Q: The target is bacterial ribosome hibernation promoting factor: MVQSRVVNLNITFRNTESTEAIKTYAQEKISNCLKKYIHHDVEVYLVLLIEKNRHIADISFHVDGADFTCKEESENLYASIDKLVSALGNQMRKHKEKLTSHHAQR

The starting minibinder is: SNEAAKFLMELYEERGKDNLAPVKWIHRMAVEDRGYYKRLLARKRKEGASEAEIAEAEEAVKEYEELVAFLAEQVEKLKAAQQ

Predicted complex (target, then binder):
């Protein structure tokens, strides 16, 4: 039983079944990504949607005065979550670099 | 290999192995995933997906059939050990 320590993931399922398996997968992957950058509790909102042959993962949250959103699609919901986590990690890394560059200005 | 199936196997190795309740939980999730991939395969066939997409979905179903069978065997071994 895997639990997030800093991420409260709220998942909405559209045109697909809610399962313990996909919830557990999403929670672990997203939490592992975000815990590298966020060190306090955050409410995170994920939509998992199937629309014809589009399998979409769409995440949003607000943290430290900034809004973060990311939307990816692939051939299945699990692949879309993987792409989402990769893209989100890039956004979070870039955000962290902006913060540290301000501190490093001297 | 399939990252979701790999994830369940990692859970089994880290938390399950010698504990009936966690292994039953992981087995249930593998059954859910098998169902998801079977429905995905059926949708791709109905909608005329490419041969490559269908083959990928078929391989995922096969992988989950094997994972479900493995976990079911582990559940039975643990039940027997507790009797």
């Amino acid at each position: 039983m895997v639990q997030s320590r800093v991420v409260n993931l709220n998942i909405t399922f559209r045109n697909t079944e809610s399962t313990e398996a996909i919830k557990t997968y999403a929670q672990e992957k997203i939490s592992n990504c975000l815990k590298k950058y966020i060190h306090h509790d955050v409410e995170v909102y994920l939509v998992l949607l199937i629309e014809k042959n589009r399998h979409i993962a769409d995440i949003s949250f607000h943290v430290d005065g900034a809004d973060f959103t990311c939307k990816e699609e692939s051939e299945n919901l699990y692949a879309s979550i993987d792409k989402l986590v990769s893209a989100l990690g890039n956004q979070m890394r870039k955000h962290k670099e902006k913060l540290t560059s301000h501190h490093a200005q001297r | 290999s399939n990252e979701a199936a790999k994830f369940l196997m990692e859970l089994y190795e880290e938390r399950g192995k010698d504990n009936l309740a966690p292994v039953k939980w992981i087995h249930r999730m593998a059954v859910e995933d098998r169902g998801y991939y079977k429905r995905l395969l059926a949708r791709k066939r109905k909608e005329g997906a490419s041969e490559a997409e269908i083959a990928e979905a078929e391989e995922a179903v096969k992988e989950y059939e094997e994972l479900v069978a493995f976990l079911a065997e582990q559940v039975e071994k643990l039940k027997a050990a507790q009797q």

A: All structures and binding effects here are predictions, as none of these binders has been made or tested.

Q: What happens on changing the binder's alanine 4 to glutamine and arginine 15 to histidine?

A: The pair is predicted to destabilize the complex greatly, leaving no reliable binding mode. Ala4 sits against the target's Tyr25 and Tyr78, while Arg15 only grazes its N-terminus. Glutamine may crowd the tyrosines, though either replacement could be responsible.

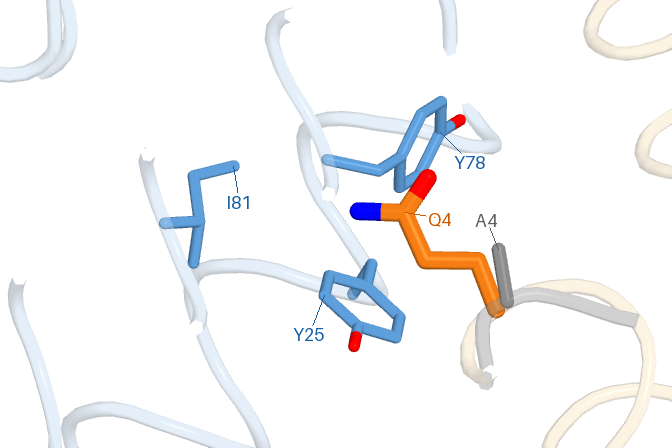
Alanine 4 to glutamine, overlaid on the template's pose by target Tyr25 and Tyr78, with the old side chain gray, the new orange and target residues blue. The close-ups each come from a single predicted structure, whose polar contacts are dashed; the text follows the consensus of the predictions, so the two can differ.

Q: And valine 23 to alanine with methionine 29 to leucine?

A: Computed binding goes up, making this the template. Position 23 has no lasting target contact. Leu29, in the second helix, rests on the target's Glu20, Ala21 and Thr24 as methionine does. The less flexible leucine may settle there more easily, but its contribution is not isolated.

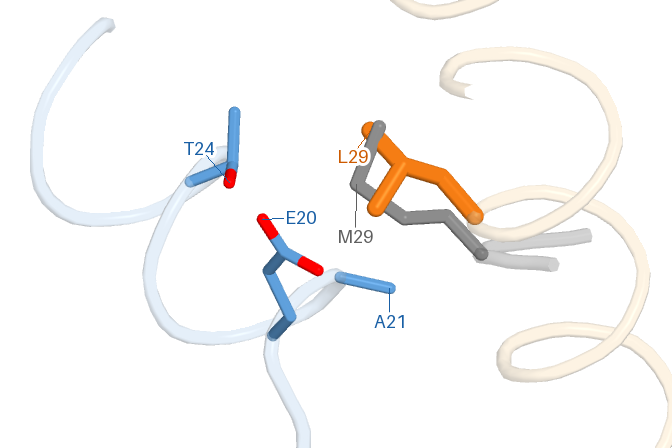
Methionine 29 to leucine, with target Glu20, Ala21 and Thr24.

Q: What about glutamate 32 to histidine?

A: This design is predicted to bind far more weakly, with no dependable placement. Glu32 lies against the target's Thr19 and Glu20 and hydrogen-bonds to the backbone of Glu20 and Ala21. A carboxylate suits the exposed amide groups at the start of a helix, and histidine probably cannot reproduce that fit.

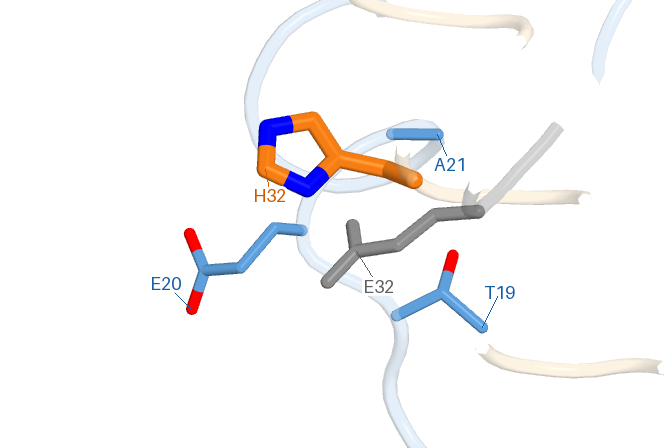
Glutamate 32 to histidine, with target Thr19, Glu20 and Ala21.

Q: How does glutamate 32 to glutamine compare?

A: Computed binding again falls steeply. Gln32 keeps the backbone bond to the target's Ala21 but loses the one to Glu20, and binder Trp25 leaves target Thr24. Having two acceptor oxygens seems to matter more than escaping the nearby negative charge of Glu20.

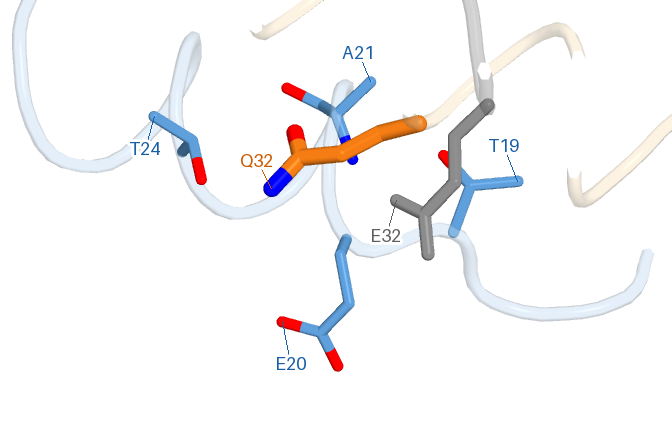
Glutamate 32 to glutamine, with target Thr19, Glu20, Ala21 and Thr24.

Q: What do lysine 24 to glutamate and tyrosine 64 to asparagine do?

A: They are predicted to stabilize the complex, and both enter the template. Neither position touches the target consistently, before or after. Elsewhere, binder Glu32 is no longer close to target Glu20's charge, but binder Glu3 nears target Asp82, so the contacts offer no clear explanation.

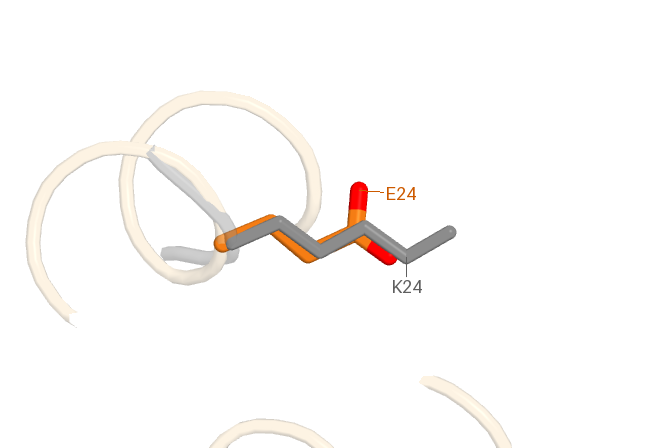
Lysine 24 to glutamate, with no target residue near enough to show.

Q: And tyrosine 36 to phenylalanine with leucine 40 to tryptophan?

A: Computed binding drops sharply. Phe36 still nestles among the target's Ile22, Asn76, Leu77 and Tyr78, but lacks the hydroxyl that bonds to Leu77's backbone. Trp40 gains packing and a backbone hydrogen bond at target Glu75, where leucine only brushes the surface, evidently without rescuing the design.

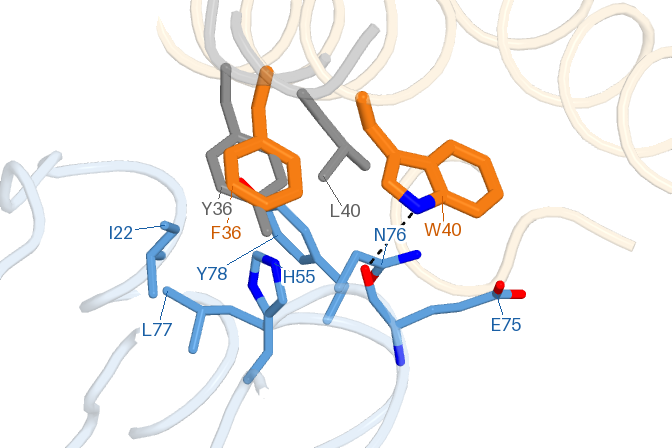
Tyrosine 36 to phenylalanine and leucine 40 to tryptophan, with target Ile22, His55 and Glu75 through Tyr78.

Q: What follows from leucine 29 to alanine and glutamate 47 to threonine?

A: Much weaker binding is predicted, and the binder's position becomes uncertain. Alanine probably leaves a gap over the target's Ala21 and Thr24. Glu47 merely skims target Lys52 and Asn53, making position 29 the likelier cause.

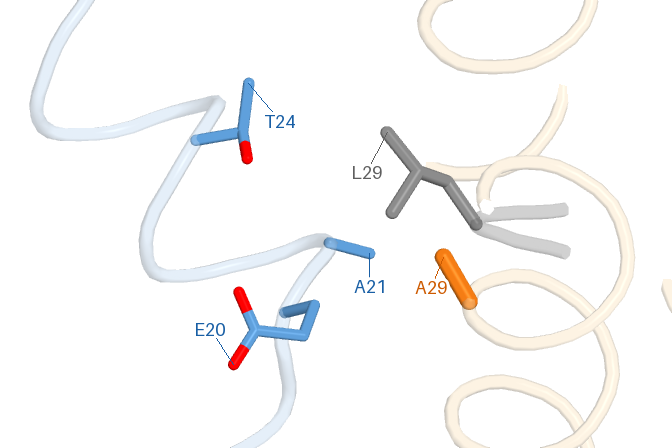
Leucine 29 to alanine, with target Glu20, Ala21 and Thr24.

Q: What about tyrosine 36 to phenylalanine alone?

A: It is predicted to destabilize the complex severely, with no trustworthy arrangement remaining. Only the hydroxyl is removed, which suggests that its bond to the target's Leu77 backbone anchors the ring.

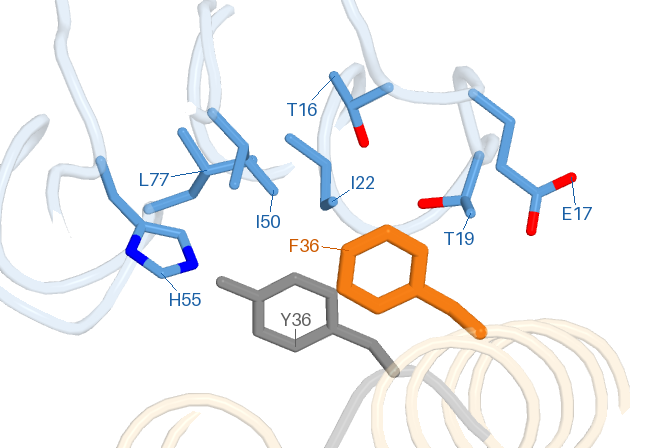
Tyrosine 36 to phenylalanine, with target residues including Ile22, His55 and Leu77.

Q: And glutamate 32 to aspartate with arginine 39 to alanine?

A: Computed binding goes far down, and no convincing complex emerges. Aspartate keeps the charge but may be too short to reach the target's Glu20 and Ala21 backbone. Alanine also gives up Arg39's salt bridge to target Glu17, and the two effects cannot be separated.

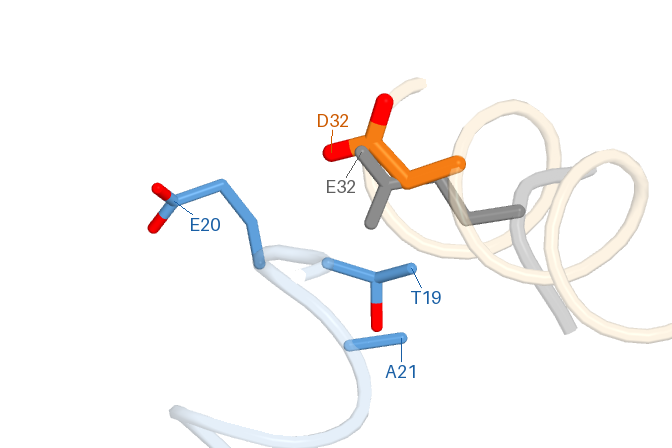
Glutamate 32 to aspartate, with target Thr19, Glu20 and Ala21.

Q: How do leucine 29 to phenylalanine and arginine 43 to isoleucine fare?

A: The design is predicted to bind more weakly. Phe29 covers the same residues as leucine, but binder Trp25 and Glu32 lose packing on target Thr24 and Ala21, perhaps nudged by the ring. Ile43 also loses the long arginine's contact with target Ile50.

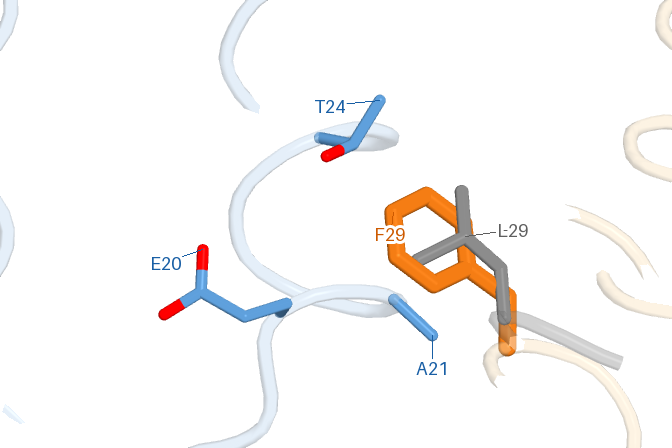
Leucine 29 to phenylalanine, with target Glu20, Ala21 and Thr24.

Q: What about tryptophan 25 to histidine with glutamate 53 to serine?

A: A large loss of binding is predicted, with no well-defined placement. Trp25 hydrogen-bonds to the target's Glu20 and leans on Thr24, and histidine may lack the reach. Glu53 makes no regular target contact, though serine could weaken the binder's third helix.

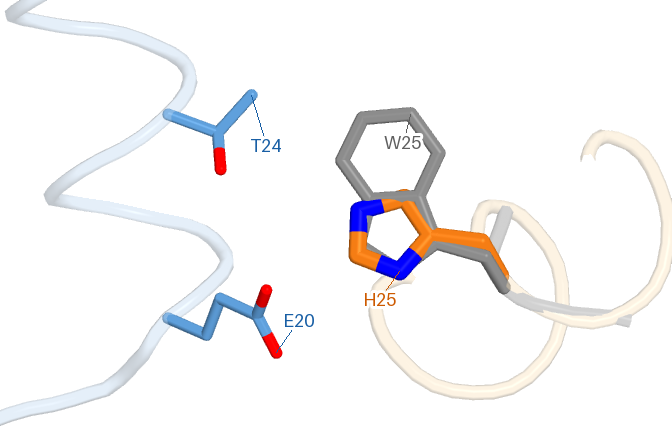
Tryptophan 25 to histidine, overlaid on the template's pose, with target Glu20 and Thr24.

Q: And tryptophan 25 to glutamate with leucine 29 to isoleucine?

A: These are predicted to destabilize the complex heavily, leaving its geometry unresolved. Glutamate replaces a hydrogen-bond donor with a negative charge near the target's Glu20. Isoleucine, branched near the backbone, may also fit poorly against target Ala21 and Thr24.

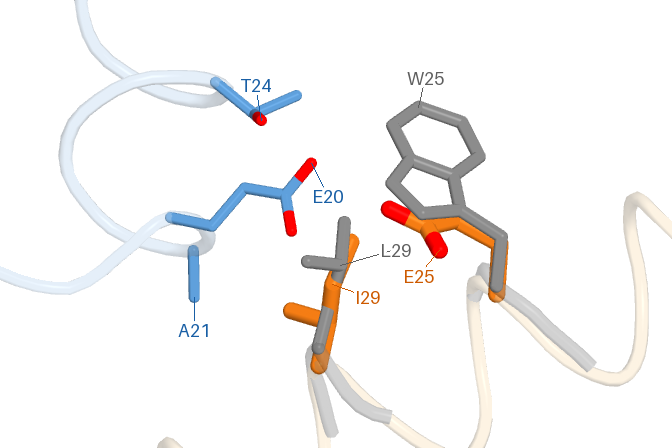
Tryptophan 25 to glutamate and leucine 29 to isoleucine, overlaid on the template's pose, with target Glu20, Ala21 and Thr24.

Q: What does asparagine 64 to phenylalanine do?

A: Tighter binding is predicted, and this becomes the template. Neither side chain engages the target, but binder Ala4 regains target Tyr25, and binder Glu3's charge moves away from target Asp82. Phenylalanine favors helices more than asparagine does, so it may help indirectly by steadying the binder.

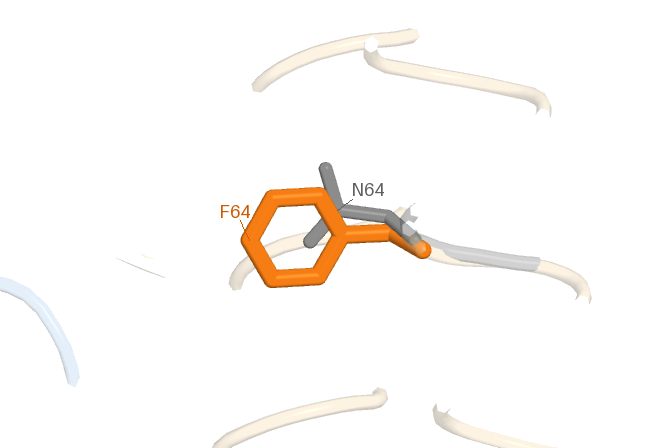
Asparagine 64 to phenylalanine, with no target residue near enough to show.

Q: And glutamate 3 to leucine?

A: Computed binding goes down markedly. Glu3 rests against the target's Asp82, whereas Leu3 meets Glu75. Binder Ala4 and Tyr36 lose target Tyr25 and Asn76, respectively, suggesting that the binder shifts.

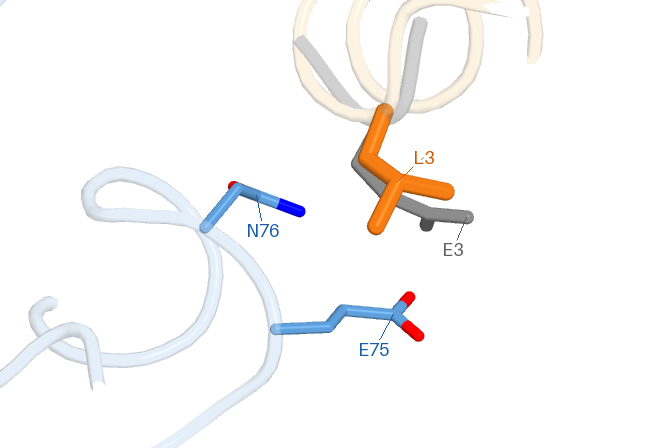
Glutamate 3 to leucine, with the old binder overlaid on the new pose beside target Glu75 and Asn76.

Q: What about alanine 4 to glycine?

A: It is predicted to bind more weakly. Without the methyl group, contact with the target's Tyr78 disappears and little remains with Tyr25. Glycine may also loosen the first helix.

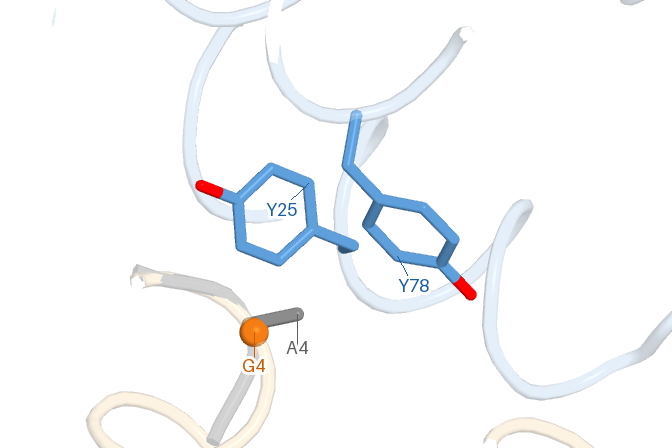
Alanine 4 to glycine, with target Tyr25 and Tyr78.

Q: And glutamate 3 to tyrosine with aspartate 33 to valine?

A: Computed binding is essentially unchanged, so the template stays. Tyr3 still meets the target's Asp82, and Val33 trades a hydrogen bond to target Tyr78 for packing against it. Binder Tyr37 gains a hydrogen bond to target Asn76, so gains and losses may cancel.

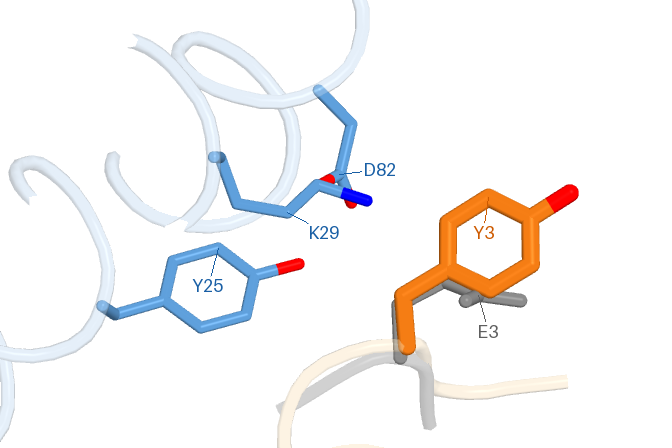
Glutamate 3 to tyrosine, with target Tyr25, Lys29 and Asp82.

Q: What happens with tryptophan 25 to arginine?

A: Predicted binding holds about level, and the template is kept. Arg25 hydrogen-bonds to the target's Thr24, replacing tryptophan's packing there and its bond to Glu20. A large hydrogen-bond donor may suffice at this position.

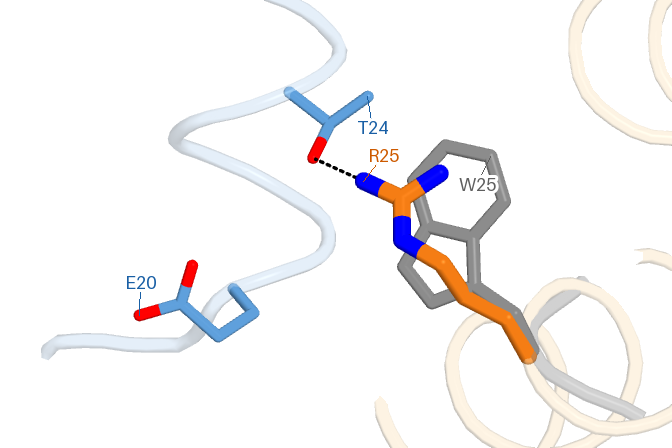
Tryptophan 25 to arginine, with target Glu20 and Thr24.

Q: Which design is best overall?

A: The one carrying valine 23 to alanine, lysine 24 to glutamate, methionine 29 to leucine and tyrosine 64 to phenylalanine. It is predicted to bind far more tightly than the start, with a confidently modelled interface, although only Leu29 among these consistently touches the target.

Its sequence is: SNEAAKFLMELYEERGKDNLAPAEWIHRLAVEDRGYYKRLLARKRKEGASEAEIAEAEEAVKEFEELVAFLAEQVEKLKAAQQ

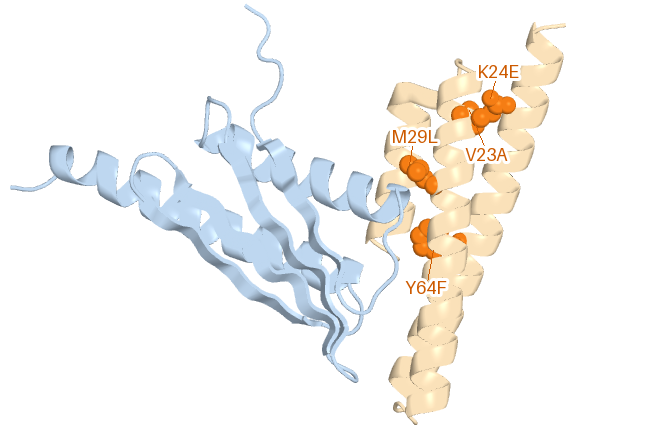
The final complex, with the target pale blue, the binder pale orange and side chains that differ from the start as orange spheres.

Q: What does this target want from a binder?

A: The predictions favor two backbone anchors: binder Glu32 bonding to target Glu20 and Ala21, and binder Tyr36 bonding to target Leu77. Even the close substitutes glutamine at 32 and phenylalanine at 36 are disfavored.

Around these, they favor alanine at binder position 4 against the target's tyrosines, leucine at 29 over target Ala21 and Thr24, and tryptophan or arginine at 25. Leucine at 3 and glycine at 4 are best avoided. Evidence from paired replacements is less certain, but supports keeping binder Arg39 and Arg43, and avoiding glutamine at 4, histidine or glutamate at 25, and alanine, isoleucine or phenylalanine at 29. Away from the interface, phenylalanine is favored over asparagine at binder position 64.